Client: An isoleucine on a helix of my target lies against the framework, CDR2 and CDR3 of my starting nanobody. The target is a putative MarR-family transcriptional regulator from Eubacteriales.

Target: MNCTSGFKIALLIKEINSKINYKVTEELKNIGLTVPQITAIKFIAHRKKVTVSELSEEMSVTKATVSGILNRLENMNIIKRIRSNEDKRIVYIVFSDEGLSLAKDIKHIMNNCFENIFSNVSKEDLISIDNHLSSLLKVVEKHL

Starting nanobody: EVQLVESGGGLVQAGGSLRLSCVASGITKEMKPMAWYRQPPGNERDWVATILSRHRIYADSVKGRFTVSRDNAKNTLYLQMNSLEPEDTATYYCWDIGNHIWGQGTLVTVSS

Structure prediction before any mutation:
């Protein structure tokens, strides 16, 4: 008799993600950045350059809200605006040099946070978890 | 083992200035992710300022009046507090973000 189901696995993934996101949010509050600011920084880090429209879609907020977030980030010297040479109507948001340094600082803080969370887990157990989660990801990807 | 010791607190008149110090002992030359917090009497700890590799971030209530800095040769974090107001009265703590370590705090009292 097997008590484990695919639905139970999906619920566990959702709960783990929720608790990890809560922990990340708490750590980011400790550095004094707002959640919308961090979210924008994450998208810029991933995409290298973005438009206001792309950020509005990714963040599910209005362009006016995105513009306000970006104005604060620009005043902090985290981002800068550059105009496309190919289409002067397009303005890209990119990291400044200071913004790249901030993204590295955030990554360092988060790496230390997760090292603390897993500090009492053996290396063997971490490898096992990694292998099973990687396999699970491949299973899910086959059905997309 | 990292230990943090704050100093420089005391009684000051409104409009005055103080400089707090936080000395780190026992560890790493990188004091990049450090913060100042304060706990007003009878209240929870509030974030004041954060110092990162190239950024200094301040709470709106202290922006323009407080400056965070550090001297890596001395393993010391500073908080320069200017134009102090009675609302700035609190115990001030330094926080090592990376190691999750608090100092013991230093009391600042701003009288009217």
């Amino acid at each position: 008799m097997n008590c484990t189901s695919g639905f139970k696995i999906a619920l566990l993934i959702k709960e783990i993600n929720s608790k990890i996101n809560y922990k990340v949010t708490e750590e980011l509050k400790n550095i004094g950045l707002t959640v919308p600011q961090i979210t924008a920084i994450k998208f810029i880090a991933h995409r290298k350059k973005v438009t206001v429209s792309e950020l509005s879609e990714e963040m599910s907020v209005t362009k006016a809200t995105v513009s306000g977030i970006l104005n604060r980030l620009e005043n902090m010297n985290i981002i800068k605006r550059i105009r496309s040479n190919e289409d002067k109507r397009i303005v890209y948001i990119v990291f400044s040099d200071e913004g790249l340094s901030l993204a590295k600082d955030i990554k360092h803080i988060m790496n230390n946070c997760f090292e603390n969370i897993f500090s009492n887990v053996s290396k063997e157990d971490l490898i096992s978890i990694d292998n099973h989660l990687s396999s699970l990801l491949k299973v899910v990807e086959k059905h997309l | 083992e990292v230990q943090l010791v704050e100093s420089g607190g005391g009684l000051v008149q409104a409009g005055g200035s103080l400089r707090l110090s936080c000395v780190a002992s026992g560890i790493t030359k990188e004091m990049k992710p450090m913060a100042w917090y304060r706990q007003p009497p009878g209240n929870e700890r509030d974030w004041v300022a954060t110092i990162l590799s190239r950024h200094r971030i301040y709470a709106d209530s202290v922006k323009g009046r407080f400056t965070v800095s550090r001297d890596n040769a001395k393993n010391t974090l500073y908080l320069q507090m200017n134009s102090l107001e009675p609302e700035d009265t609190a115990t001030y703590y330094c926080w090592d973000i990376g190691n999750h370590i608090w100092g013991q705090g230093t009391l600042v009292t701003v009288s009217s």

Consultant: That is target I31, cradled by binder W47, T50 and I97. Structures and binding changes here are all computed predictions, not measurements. Numbering runs sequentially along each chain, with no antibody scheme.

Client: What does I97→A do to the nanobody?

Consultant: It is predicted to be strongly deleterious. In CDR3, I97 rests against target I31 and I109, and with alanine the binder has no reliable placement. A lone methyl probably cannot span those hydrophobic side chains.

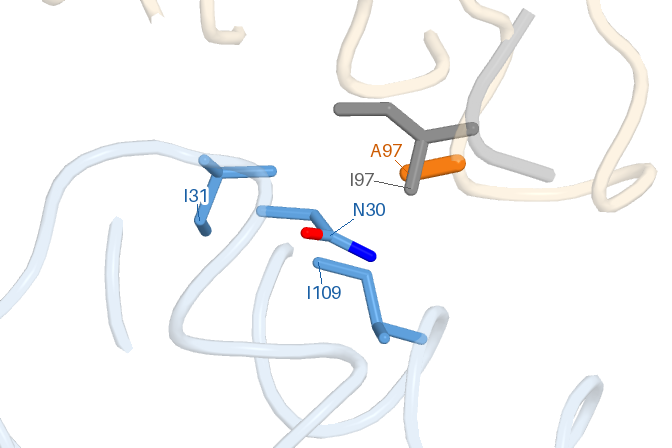
I97→A near target I31 and I109, with the old side chain gray, the new one orange and target residues blue. Dashes in these pictures mark polar contacts in a single prediction; the text follows the consensus of the predictions, so the two can differ.

Client: And T50→I + L52→I, in CDR2?

Consultant: This mutant is also predicted to be strongly deleterious. T50 hydrogen-bonds to the backbone of target I31, while L52 leans on target D105. Isoleucine lacks threonine's hydroxyl, but with the binding arrangement now uncertain, neither mutation can be singled out.

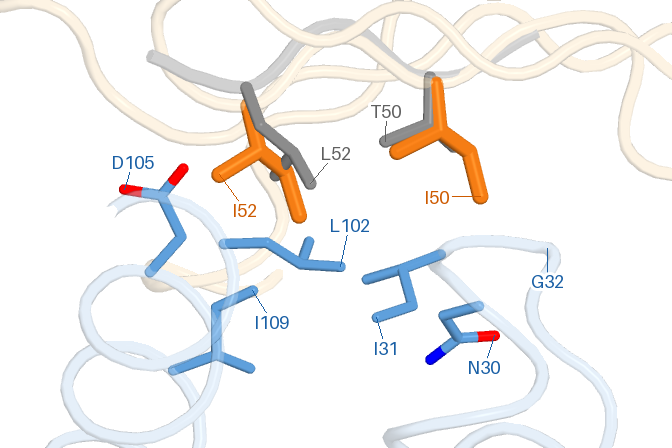
T50→I + L52→I overlaid on the earlier pose, near target I31 and D105.

Client: What about P33→V + S53→D?

Consultant: The prediction is strongly deleterious, with no dependable pose. P33 in CDR1 touches target I109, and S53 in CDR2 hydrogen-bonds to target D105 through backbone and side chain. Aspartate there may repel D105, though valine could also contribute.

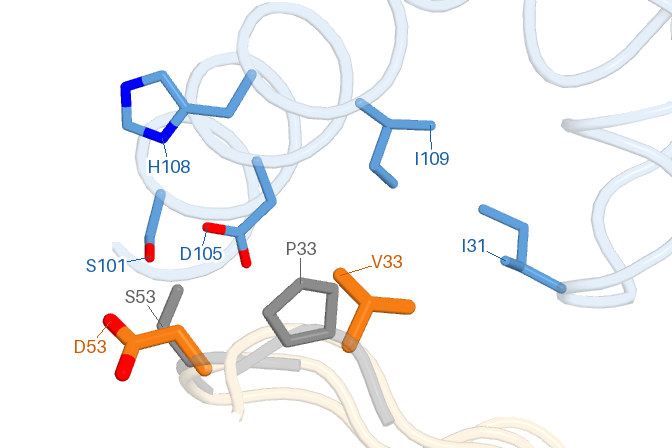
P33→V + S53→D near target D105 and I109.

Client: How does S53→T + G98→L fare?

Consultant: It is predicted to be beneficial and becomes the parent sequence for further mutations. Threonine preserves the bonds to target D105. In CDR3, G98 only grazes target N112, whereas leucine lies against H108, I109 and N112, and its backbone hydrogen-bonds to N112. That added coverage plausibly helps, although the mutations are not separated.

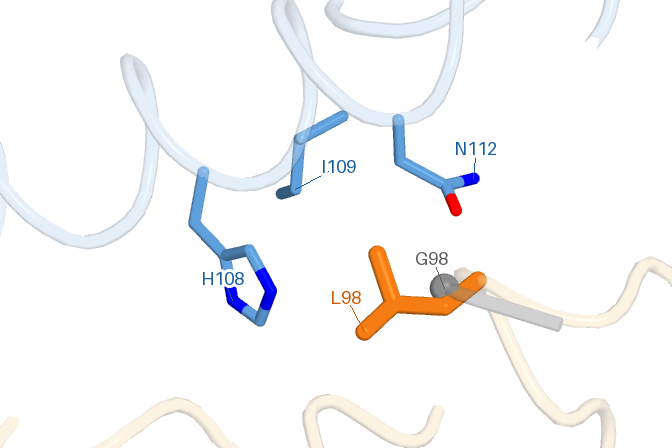
G98→L beside target H108, I109 and N112.

Client: What happens with L52→D + L98→W?

Consultant: The pair is predicted to be strongly deleterious. L52's light touch on target I31, L102 and D105, and L98's fit around H108, give way to an unresolved arrangement. Charge repulsion from D105 or tryptophan's bulk could be responsible.

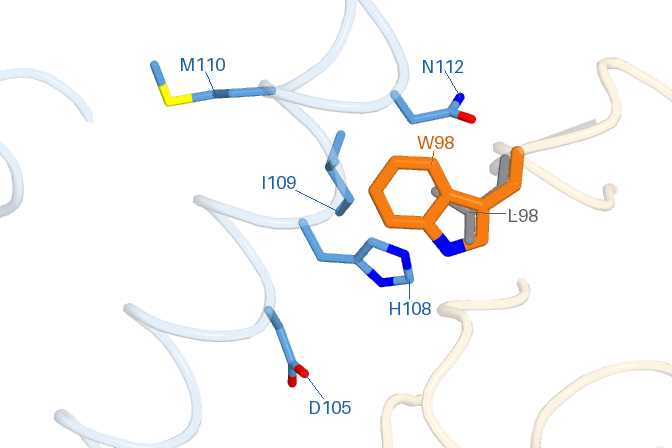
L98→W overlaid on the earlier pose, near target H108, I109 and N112.

Client: And H55→P alone?

Consultant: That is predicted to be beneficial, so it joins the parent sequence. In CDR2, histidine contacts target E98, while proline reaches both E98 and L102. Binder R54 gains target D97, though binder I97 loses target I109. Proline's ring may suit the nonpolar leucine and steady the loop.

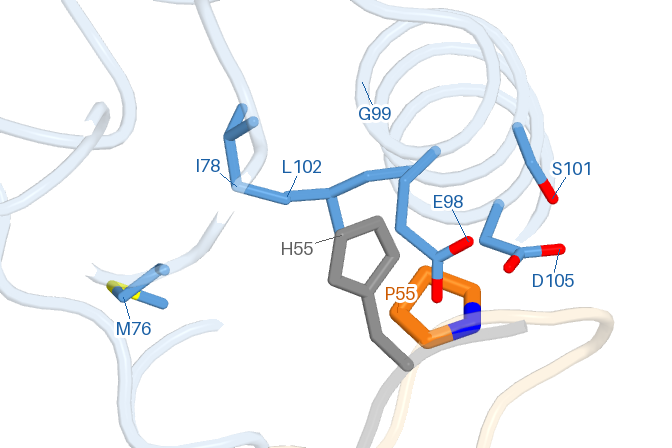
H55→P near target E98 and L102.

Client: How about T50→F + P55→N?

Consultant: Together they are predicted to be strongly deleterious, leaving the binder's position unclear. Phenylalanine cannot make T50's hydrogen bond to target I31, and polar asparagine may suit target L102 less than proline does.

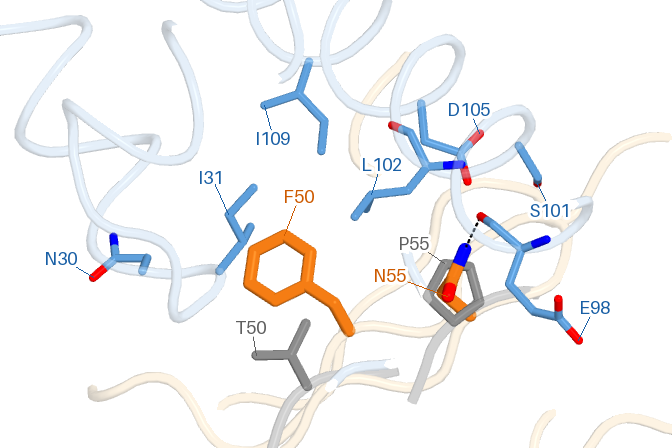
T50→F + P55→N near target I31, E98 and L102.

Client: What does P33→L + I97→V give?

Consultant: This mutant is predicted to be beneficial and is carried forward as the parent sequence. P33 has no consistent contact by now, but leucine reaches target D105 and I109. Binder I97 touches only I31, whereas valine meets I31 and I109. The pair seems to cover this hydrophobic patch better.

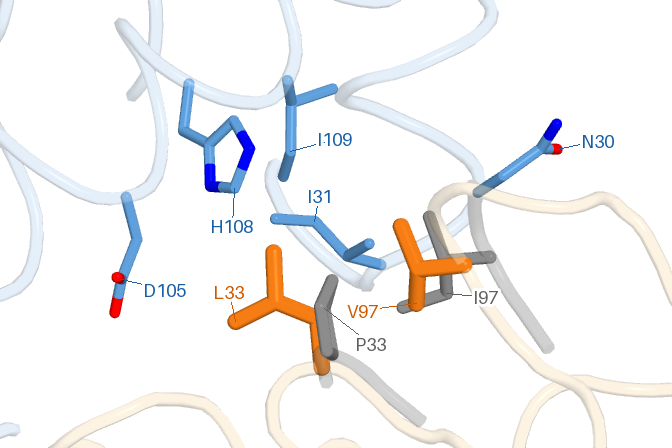
P33→L + I97→V near target I31, D105 and I109.

Client: And T50→I + P55→A?

Consultant: They are predicted to be strongly deleterious. Isoleucine still touches target I31 but forfeits the backbone hydrogen bond, and alanine gives up proline's contacts with E98 and L102. Binder W47 also leaves I31, and binder K63 nears the similarly charged target R72. Nonpolar contact alone may not replace threonine's hydroxyl.

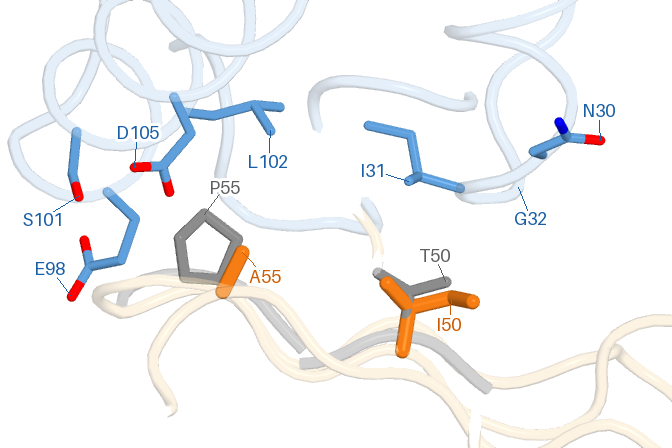
T50→I + P55→A near target I31, E98 and L102.

Client: What about T50→S + V97→F?

Consultant: The prediction is deleterious. Serine keeps threonine's interactions with target I31, and phenylalanine adds N30 to valine's partners. Binder Y37 and W47 gain hydrogen bonds, but binder W95 loses N30, L98 loses I109, and K63 approaches target R72. The ring may be crowding its neighbours.

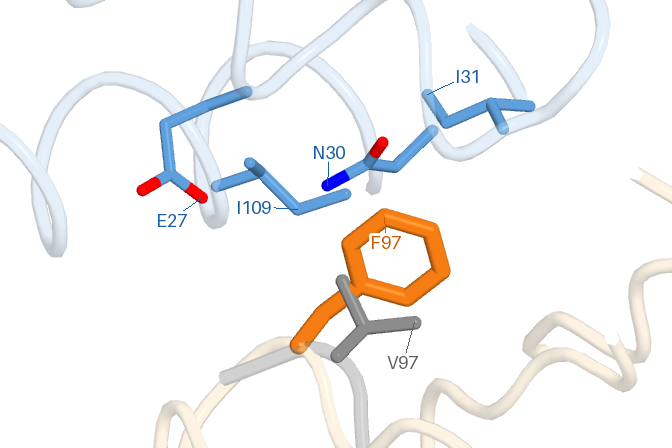
V97→F near target N30, I31 and I109.

Client: How does P55→R + L98→Y turn out?

Consultant: It is predicted to be strongly deleterious. Arginine keeps target L102 and trades E98 for a hydrogen bond to M76's backbone. Tyrosine retains H108 and N112 but loses I109. Binder W47 slides from I31 and G32 to N30, and Y37 loses its bond to N30's backbone, suggesting the framework is displaced.

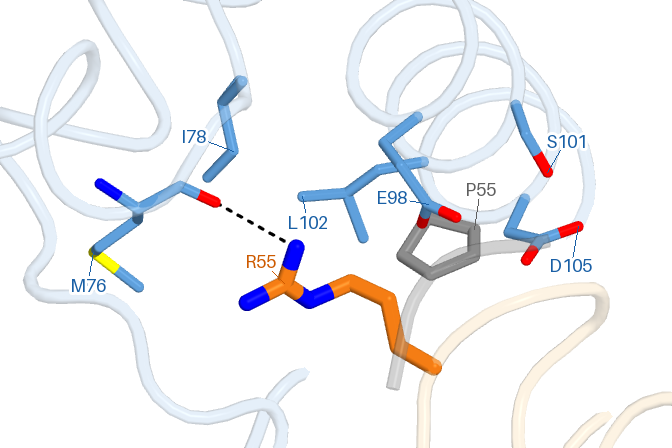
P55→R near target M76, E98 and L102.

Client: And R56→T + V97→I?

Consultant: That pair is predicted to be deleterious. R56 in CDR2 only brushes target E98, and threonine has no lasting contact. Isoleucine meets I31 and I109 as valine does, yet binder L33 loses I109 and P55 loses L102. The harm may be indirect, since the mutated positions' own contacts explain little.

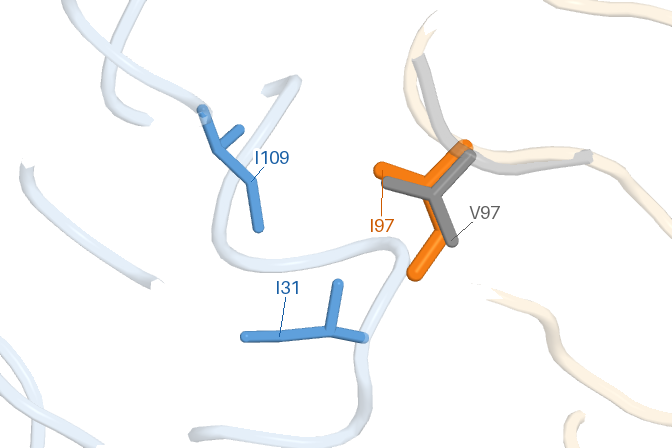
V97→I beside target I31 and I109.

Client: What do L33→V + I57→V do?

Consultant: They are predicted to be deleterious. At binder position 33, leucine's contact with target D105 and I109 dwindles to a glancing touch on I31 and I109, perhaps because valine is too short. In CDR2, V57 still meets target M76. Binder L52 gains L102, but V97 loses I109 and framework D60 loses its salt bridge to target R72.

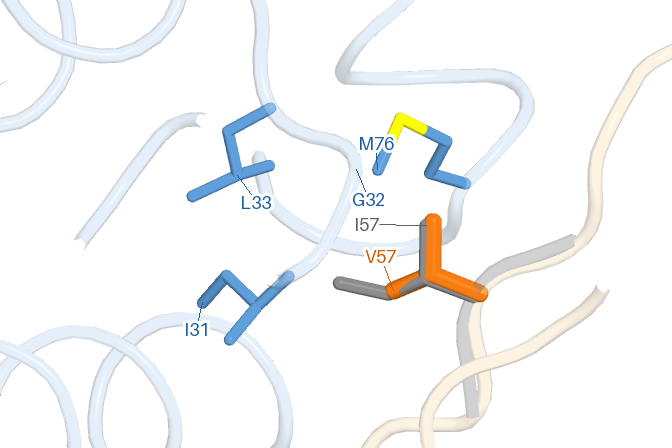
I57→V near target M76.

Client: What about P55→R + L98→P?

Consultant: This mutant is predicted to be deleterious. Arginine again exchanges target E98 for M76's backbone. Proline touches H108 and N112 but loses I109 and, lacking an amide hydrogen, makes no backbone bond to N112. Binder W47 shifts as in the other R55 mutant, hinting that arginine drives the movement.

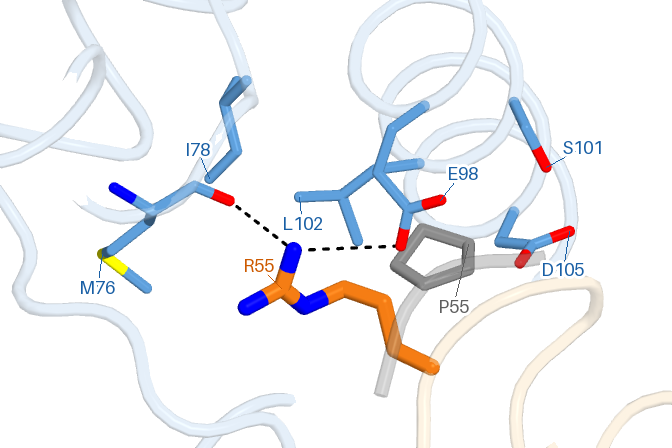
P55→R beside target M76, E98 and L102.

Client: And L52→I + R54→G?

Consultant: The combination is predicted to be strongly deleterious. Isoleucine swaps leucine's partners, target I31 and D105, for L102. In CDR2, R54 lies along target D97 and S101 and forms a salt bridge with E98, whereas glycine merely skims the surface. Losing a positive charge beside this acidic stretch probably contributes.

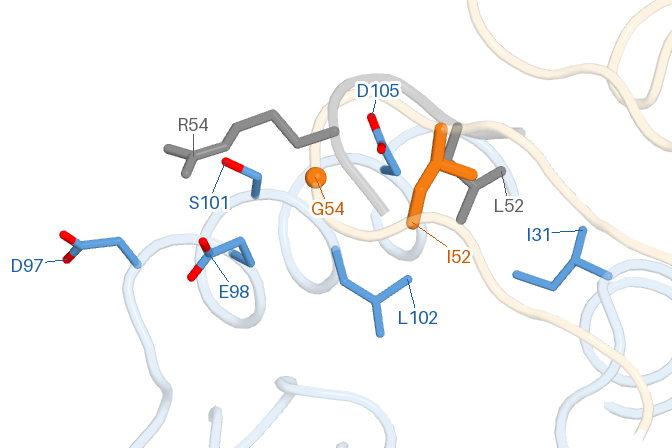
L52→I + R54→G near target I31, E98, L102 and D105.

Client: How does L33→I + L52→N fare?

Consultant: It is predicted to be strongly deleterious. Binder I33 keeps target D105 but trades I109 for I31. Asparagine leaves I31 and hydrogen-bonds to D105 and L102's backbone, while binder T53 loses its bonds to D105. The new polar group may compete with T53 for that aspartate.

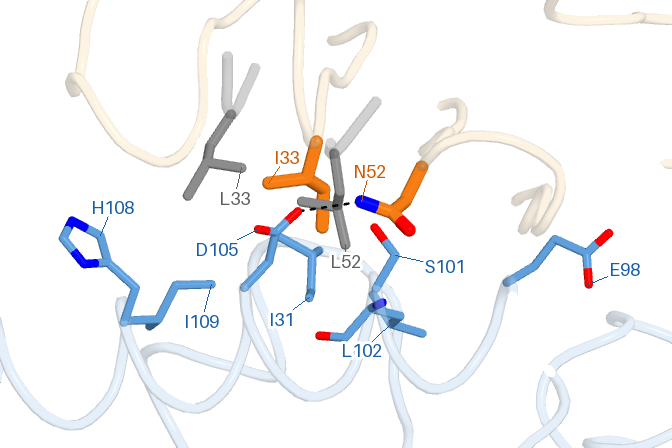
L33→I + L52→N near target I31, L102, D105 and I109.

Client: Which design comes out best?

Consultant: The parent sequence carrying P33→L + S53→T + H55→P + I97→V + G98→L. Its modelled interface is confident, and it is predicted to be a large improvement on the start.

Final nanobody: EVQLVESGGGLVQAGGSLRLSCVASGITKEMKLMAWYRQPPGNERDWVATILTRPRIYADSVKGRFTVSRDNAKNTLYLQMNSLEPEDTATYYCWDVLNHIWGQGTLVTVSS

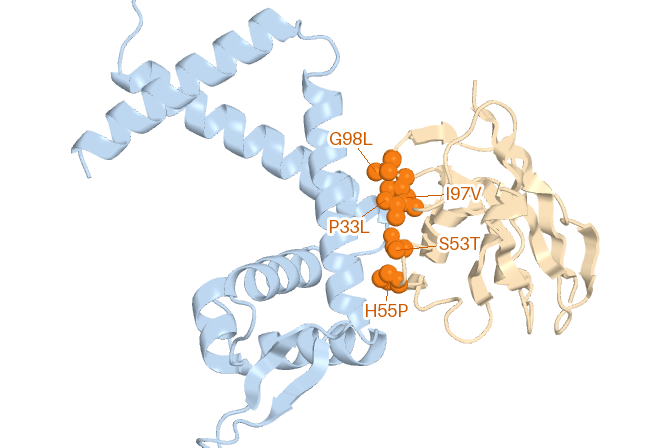
The final complex, with the target pale blue, the binder pale orange and side chains that differ from the start as orange spheres.

Client: So what does this target want from a binder?

Consultant: The predictions favor medium-sized aliphatic side chains over target I31 and I109, supplied by binder L33, L52, V97 and L98. They favor small hydroxyl side chains at binder 50 and 53, bonding to target I31's backbone and D105 respectively. At binder 54 they favor arginine facing target E98, followed by proline against L102. Around these, binder Y37 and W95 meet target N30, W47 covers I31 and G32, I57 meets M76, D60 pairs with R72, and H100 bonds to E27.

They disfavor alanine at binder 97. On weaker evidence from paired mutations, they also argue against aromatic rings at 50, 97 or 98, acids near target D105, replacing L52 or P55, and removing the hydroxyl at 50 or the charge at 54.